Swapping residues in a nanobody against SecB

The target is the preprotein translocase subunit SecB from Flavobacterium: MKPIKAQAGVAFKFLNYRISNFSYNESSVKGNNFDIEFEPSGEYNSITGEYTLKLNFRAFNNDPKFEVITVTAFADYIFDQPYKIEELPKHFYLSAIPIFFPYIRAFISTLTLQTNHENGVMLLGLINFTNMADVLKEKTIAK

The starting nanobody, numbered sequentially like the target, is: EVQLVESGGGLVQAGGSLRLSCVASGITLSNNFLAWYRQPPGNERDWVATIFGSTTYYADSVKGRFTVSRDNAKNTLYLQMNSLEPEDTATYYCWDYMDGIWGQGTLVTVSS

Modelled complex:
């Protein structure tokens, strides 16, 4: 059986997002310089064409490691057809996080405005998610 | 109601250039993610380019020849097509990832 190639003409639409969980823990370390990490994953339903992106965000201090902020968020997408999972194209995986991330950025800014008065607002700048596309594809499972 | 209207298509000789426009109404482009797709005559739709924020990416077949951009003041998405080849002949569509709508398309014909 020949491998199924990704479909070049695949179109998809962003449906919605939600924040399902977050935490804030006040840090004794002064300053607003945090290390940040993202952990993406996805679930795809090849019967309906629905894709759910999960993004875990963490902001932390090091030495010792202390998690200041955690956020678990979901974004839902719908494809124009119920493709097989191996048919989902590279341009979807390149786009899925960037389309949804501005909502996470806004949430983080609002949260830190209210909680980090002495340390100031955490402003997440422009982030290049190109390197995350392969990670997301690897972490996408069939539902 | 959100609408996307493409224009700027036409007949051009190989090696030539053409600029397509997609004018949006009912949305503000700086808040939306957009793409260009094309459908060659008698063939399936192909993805061409995507723009979000200041980031762009292109299909391999058009890299270095096509440039996607937008003018937020005019609420318009552009596709600058240079070094056109007969294989670029297609109806070109813009796509809005947020609202899930297509424009009506503009035909580009590249002659030898």
């Amino acid at each position: 059986m020949k491998p199924i190639k990704a479909q070049a003409g695949v179109a998809f639409k962003f449906l919605n997002y939600r924040i399902s969980n977050f935490s804030y823990n006040e840090s004794s370390v002064k300053g607003n310089n945090f290390d940040i990490e993202f952990e993406p994953s996805g679930e795809y339903n090849s019967i309906t064409g629905e894709y759910t992106l999960k993004l875990n965000f963490r902001a932390f201090n090091n030495d010792p490691k202390f998690e200041v902020i955690t956020v678990t968020a979901f974004a839902d997408y719908i494809f124009d057809q119920p493709y097989k999972i191996e048919e989902l194209p590279k341009h979807f995986y390149l786009s899925a996080i960037p389309i949804f991330f501005p909502y996470i950025r806004a949430f983080i800014s609002t949260l830190t405005l209210q909680t980090n008065h002495e340390n100031g607002v955490m402003l997440l700048g422009l982030i290049n998610f190109t390197n995350m596309a392969d990670v997301l594809k690897e972490k996408t499972i069939a539902k | 109601e959100v609408q996307l209207v493409e224009s700027g298509g036409g007949l051009v000789q190989a090696g030539g250039s053409l600029r397509l426009s997609c004018v949006a109404s009912g949305i503000t482009l700086s808040n939306n993610f957009l793409a260009w797709y094309r459908q060659p005559p008698g063939n399936e739709r192909d993805w061409v380019a995507t723009i979000f924020g200041s980031t762009t990416y292109y299909a391999d077949s058009v890299k270095g020849r096509f440039t996607v951009s937008r003018d937020n003041a005019k609420n318009t998405l552009y596709l600058q097509m240079n070094s056109l080849e007969p294989e670029d002949t297609a109806t070109y569509y813009c796509w809005d990832y947020m609202d899930g709508i297509w424009g009506q398309g503009t035909l580009v014909t590249v002659s030898s």

All structures and effects here come from computation, and none from experiment.

1. Problem: In the starting nanobody, our first parent, CDR3 residue M98 rests against target F14. Does M98→S affect binding? Solution: It seems to: predicted binding weakens, and the parent stays. S98 only grazes target K13 and F14, which suggests that a small polar side chain cannot replace methionine's long, nonpolar reach toward the aromatic ring.

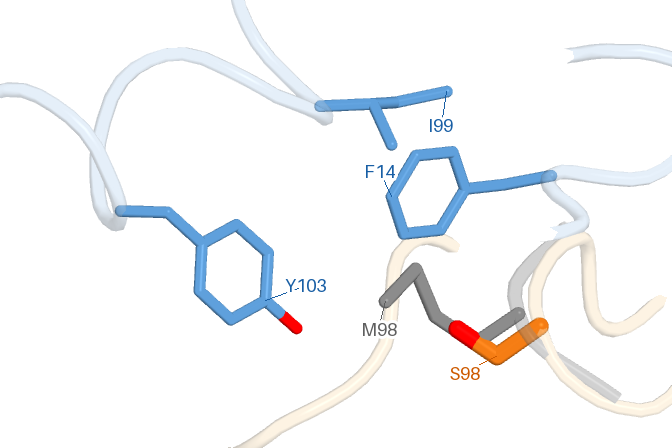
M98→S beside target F14, I99 and Y103, with the old side chain gray, the new one orange and target residues blue. Each close-up shows one of several predicted models, with close polar atoms joined by dashes; the discussion ignores those that don't recur across predictions.

2. Problem: Binder Y57, in CDR2, lies against target L94 and hydrogen-bonds to both the side chain and backbone of target S95. Is Y57→A an improvement? Solution: No, it is a large predicted regression, so we keep the parent. The mutant cannot be placed reliably on the target. Alanine lacks both the ring and the hydroxyl, so the swap probably removes an anchor.

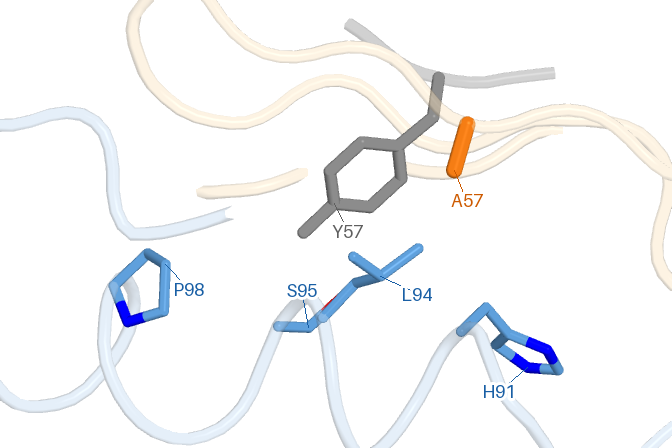
Y57→A with target H91, L94, S95 and P98.

3. Problem: CDR2 residue S54 just brushes target L126. After S54→T, does the binder attach better? Solution: No, it is predicted to attach about as before, and the swap is not kept. T54 makes no lasting contact, and binder R45 loses its backbone hydrogen bond with target G9. The extra methyl group apparently finds nothing useful to touch.

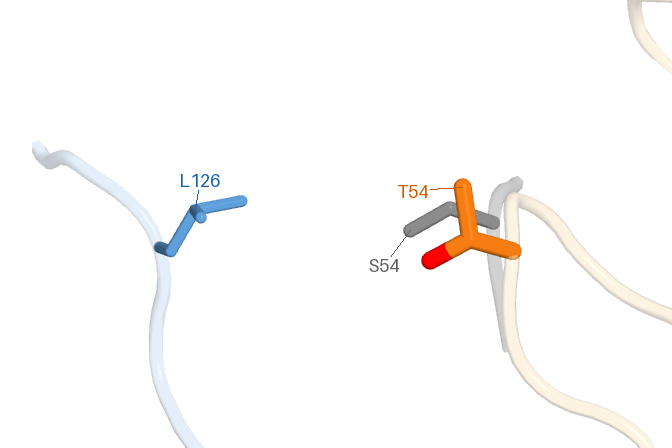
S54→T near target L126.

4. Problem: CDR3 residue Y97 sits against target F12 and I99, while its backbone hydrogen-bonds to that of target F14. In which direction, if any, does Y97→W move binding? Solution: Sharply downward in the prediction, so the parent stands. No dependable binding arrangement emerges. The larger indole may not fit where tyrosine does, which could also disturb the backbone pairing.

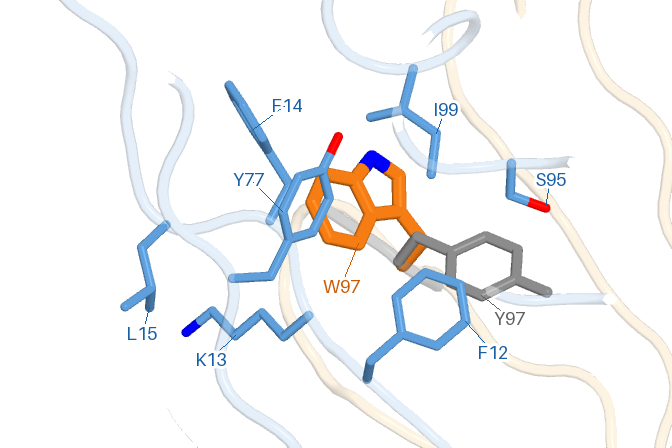
Y97→W laid onto the parent's pose, among target F12, K13, F14 and I99.

5. Problem: F33 in CDR1 contacts target P98 and I99, and F52 in CDR2 also meets that proline. Is F33→W + F52→E affinity-enhancing, affinity-reducing or neutral? Solution: It is computed to be strongly affinity-reducing, and both swaps are dropped. The complex has no trustworthy geometry. Extra bulk or a charge beside this nonpolar stretch of helix could be responsible, but we cannot separate the two.

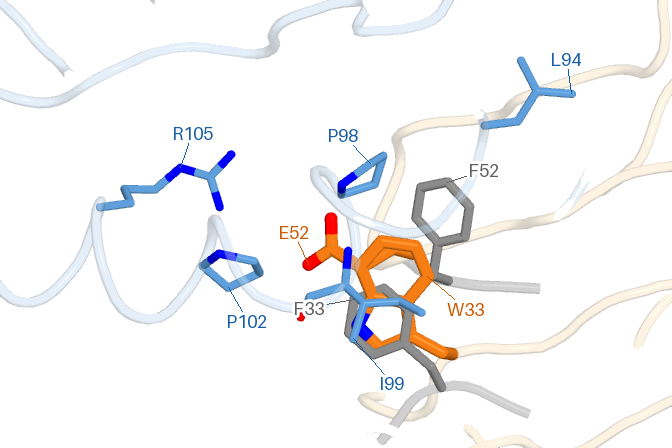
F33→W + F52→E with target L94, P98, I99 and P102.

6. Problem: CDR1 residue N32 has no stable partner on the target, while binder M98 leans on target F14. What does N32→R + M98→I do to recognition? Solution: Modelled recognition suffers, and the parent remains. R32 finds no partner either, and I98 still meets F14. Elsewhere, binder R45 loses its salt bridge to target D80, and binder W47 its backbone hydrogen bond to target A8. The framework may have shifted, though neither swap can be singled out.

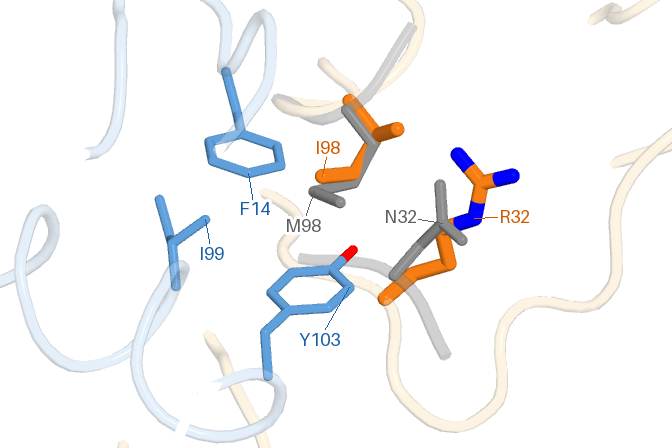
N32→R + M98→I with target F14, I99 and Y103.

7. Problem: Binder F33 lies on target P98 and I99, and G100 in CDR3 skims target K13. Tell me whether F33→W + G100→F affects binding. Solution: It seems to: predicted binding weakens greatly, and we keep neither swap. The mutant's position on the target is uncertain. Tryptophan at 33 has now appeared in two poor mutants, but never alone, and replacing a flexible glycine could itself strain CDR3.

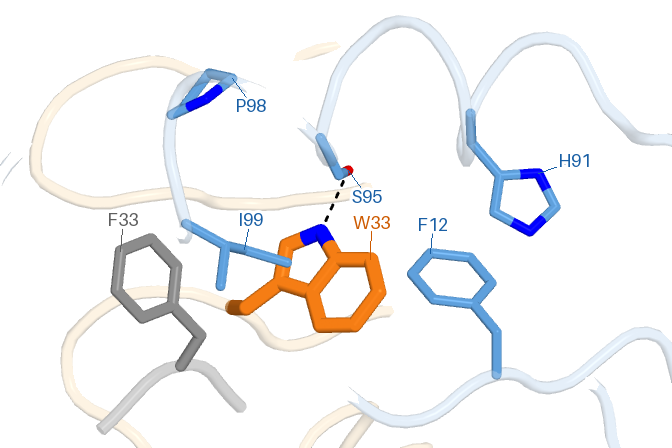
F33→W with target F12, S95, P98 and I99.

8. Problem: Binder F52 presses on target P98, and CDR3 residue D99 lightly touches target K13. Does F52→V + D99→R represent an improvement? Solution: Yes, a predicted improvement, and this mutant becomes the parent. V52 reaches both target P98 and I99, while binder F33 gives up its contact with P98. R99 still only skims K13. Compact valine may sit better against the helix, although the charge reversal at 99 could also contribute.

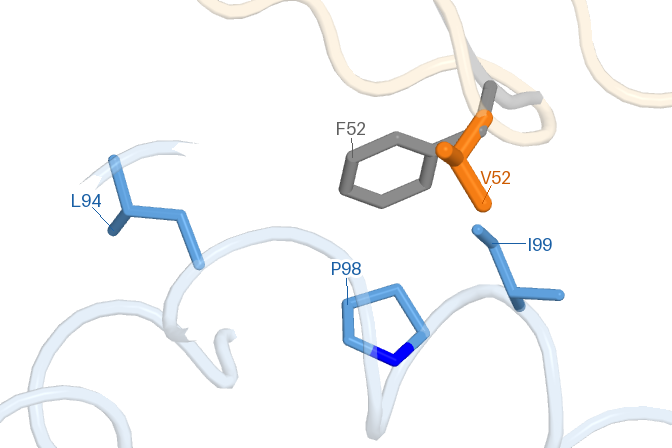
F52→V with target L94, P98 and I99.

9. Problem: Neither T55 nor T56 in CDR2 holds a steady contact with the target. After T55→Q + T56→E, does the binder attach better? Solution: Yes, it is expected to, and both swaps pass into the parent. Q55 settles against target N128, while E56 stays unengaged. Binder S54 now rests on target L126, and binder Y57 trades a hydrogen bond to the backbone of target L94 for packing and a hydrogen bond with target T130. Glutamine's longer reach plausibly draws CDR2 toward this target loop, but the swaps are not tested separately.

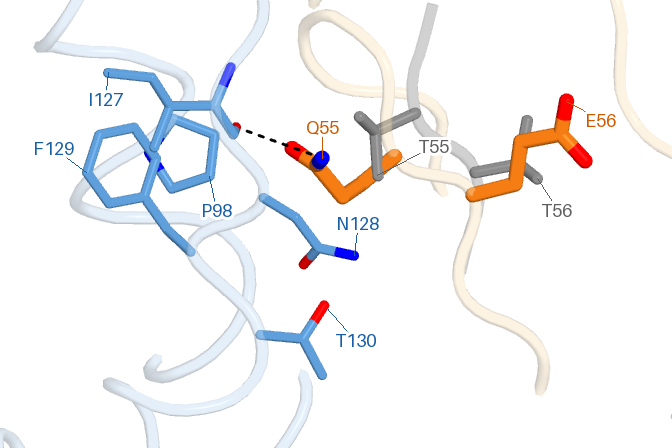
T55→Q + T56→E with target I127, N128, F129 and T130.

10. Problem: Binder Y57 now touches target L94 and T130, hydrogen-bonding to the latter. Which way, if at all, does binding move with Y57→W? Solution: Predicted binding falls steeply, and the parent is unchanged. W57 lies against target L94, S95 and P98 but no longer engages T130. An aromatic ring alone seems insufficient, and tyrosine's shape and hydroxyl probably both matter.

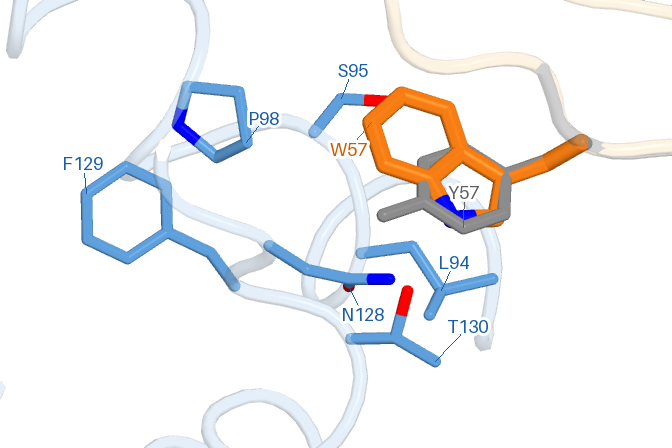
Y57→W with target L94, S95, P98 and T130.

11. Problem: CDR2 residue T50 makes only glancing contact with target S95. Would you class T50→N as affinity-enhancing, affinity-reducing or neutral? Solution: It is predicted to be affinity-enhancing, giving us a new parent. N50 hydrogen-bonds to S95, although binder Y37 loses its packing against target G9. The amide likely reaches a serine hydroxyl that the shorter threonine cannot engage well.

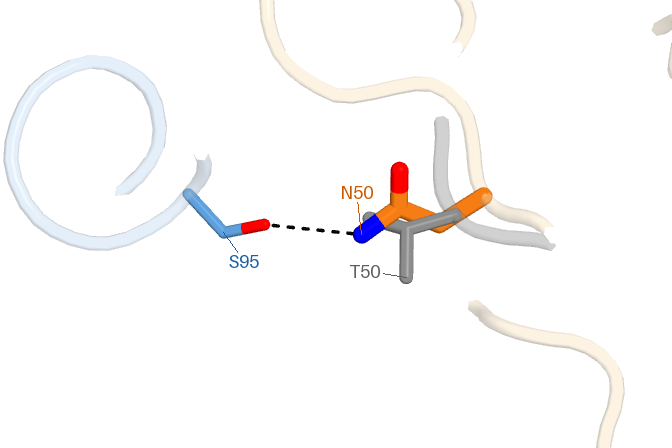
T50→N beside target S95.

12. Problem: N31 in CDR1 rests on target P102. Binder Y97 contacts target F12 and I99 and pairs with the backbone of target F14. How does N31→Y + Y97→N bear on recognition? Solution: Computed recognition suffers badly, and both swaps are discarded. No credible complex is found. Losing the ring at 97 is a plausible cause, since that site also appears intolerant of tryptophan, but added bulk at 31 may share the blame.

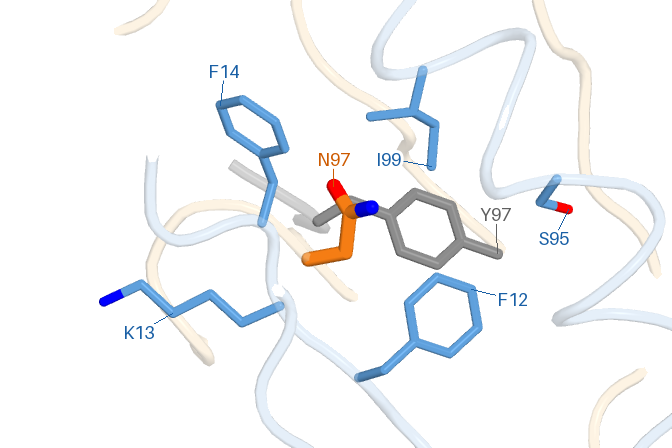
Y97→N laid onto the parent's pose, among target F12, F14 and I99.

13. Problem: Binder N50 hydrogen-bonds to target S95, and binder V52 nestles against target S95, P98 and I99. Does N50→T + V52→F, which restores two starting residues, affect binding? Solution: It seems to: modelled binding becomes much weaker, so N50 and V52 stay. T50 hardly reaches S95, and F52 meets S95 and P98 but misses I99. Binder S54 and Q55 also lose their hold on target L126 and N128, respectively. These CDR2 residues may work as a unit, with the fit at the helix positioning the contacts to the loop.

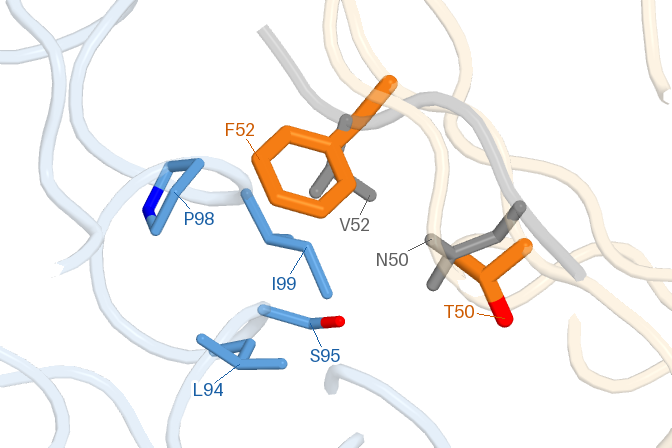
N50→T + V52→F with target L94, S95, P98 and I99.

14. Problem: G53 in CDR2 just grazes target P98. Is G53→K an improvement in binding? Solution: No, the prediction is a severe regression, and glycine is retained. With no reliable placement of the mutant, contacts cannot explain the result. There may be no room for a long, charged side chain, or the turn may need a backbone shape that favors glycine.

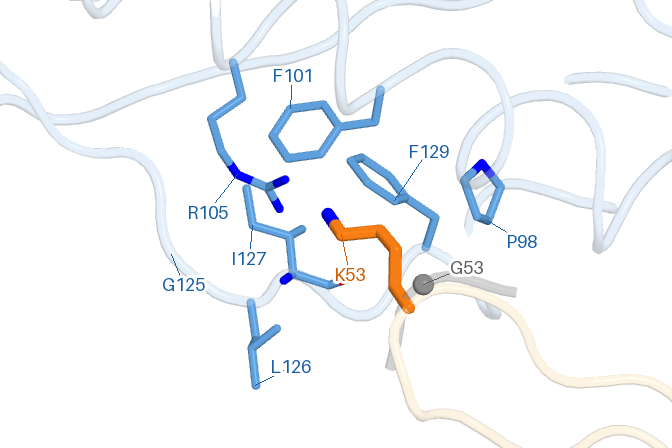
G53→K laid onto the parent's pose, near target P98, F101, R105 and L126.

15. Problem: Binder N50 offers its amide to target S95 in a hydrogen bond. After N50→Q, does the binder attach better than before? Solution: No, it is predicted to attach less well, and the parent stays. Q50 keeps the bond to S95. Binder Y37 regains target G9, while binder W95 loses contact with target K13. The extra methylene may preserve the bond only by nudging the binder into a poorer position.

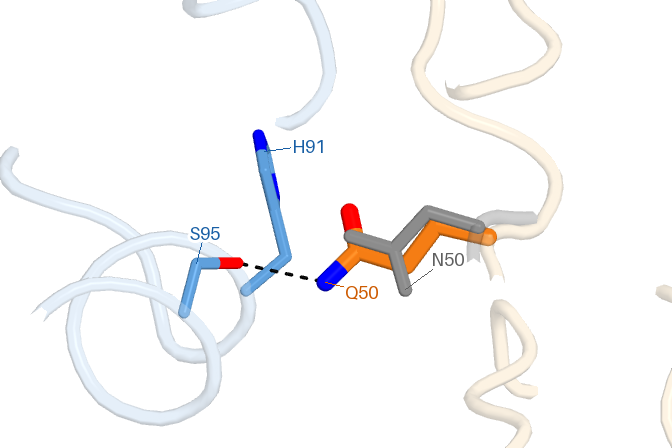
N50→Q with target H91 and S95.

16. Problem: Consider again binder N50 and its hydrogen bond to target S95. What is the direction of any change with N50→I? Solution: Downward: computed binding deteriorates greatly, and asparagine remains. I50 merely brushes S95. Binder V52 slips off that serine and binder W95 off target K13, although binder Y37 regains target G9. Isoleucine's side chain cannot hydrogen-bond, and its branched bulk probably suits this polar spot poorly.

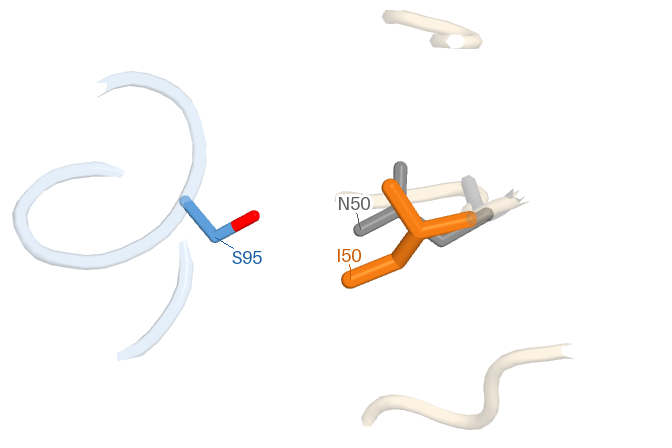
N50→I beside target S95.

17. Problem: Binder Y57 spans target L94 and T130, with a hydrogen bond to T130. Does Y57→E enhance affinity, reduce it or leave it alone? Solution: It greatly reduces predicted affinity, and the parent is kept. E57 holds on to L94 only. Binder Q55 exchanges its hydrogen bond to target N128 for bonds to the backbones of target L94 and F129 and a contact with target P98, while binder V52 loses target S95. These new contacts apparently cannot make up for the tyrosine bridge.

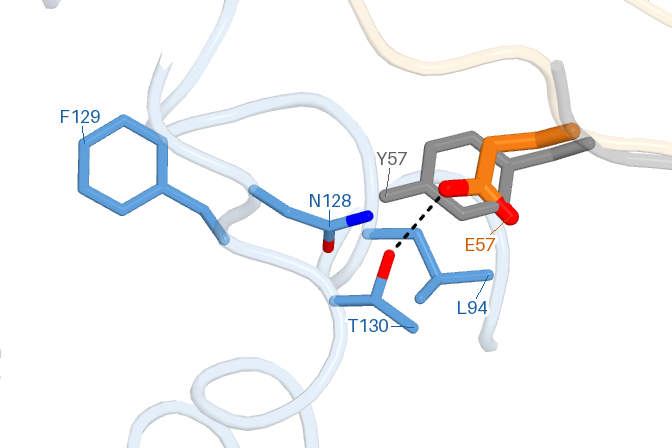
Y57→E with target L94, N128, F129 and T130.

The best design overall is mutant 11, which carries T50→N + F52→V + T55→Q + T56→E + D99→R. It is predicted to bind far better than the starting nanobody, and its interface is modelled with confidence.

Its sequence is: EVQLVESGGGLVQAGGSLRLSCVASGITLSNNFLAWYRQPPGNERDWVANIVGSQEYYADSVKGRFTVSRDNAKNTLYLQMNSLEPEDTATYYCWDYMRGIWGQGTLVTVSS

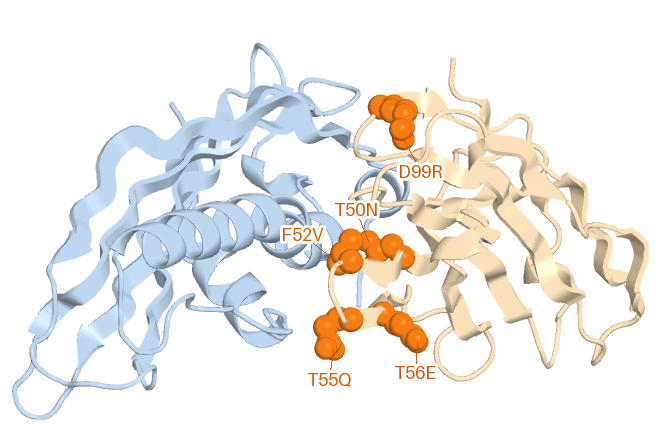
The whole final complex, with the target pale blue, the binder pale orange and the side chains that differ from the start as orange spheres.

What, then, does this target want from a binder? Along target residues 10 to 14, the predictions favor nonpolar packing and hydrogen bonds to the backbone. Binder Y37, W95 and W102 contribute here, though none is varied. They are joined by tyrosine at binder position 97 and methionine at 98, which reaches target F14 and Y103.

Against the target helix around S95, P98 and I99, the predictions favor asparagine at binder position 50 for a hydrogen bond with suitable reach. Compact valine at 52 and phenylalanine at 33 also look suitable, on the evidence of paired swaps only. Tyrosine at binder position 57 links target L94 to T130, and glutamine at 55, introduced together with E56, extends the interface to target N128.

The predictions argue against serine at binder position 98, tryptophan at 97, lysine in place of glycine at 53, a longer or nonpolar side chain at 50, and alanine, tryptophan or glutamate at 57. On this surface, they favor matched length and shape over added bulk.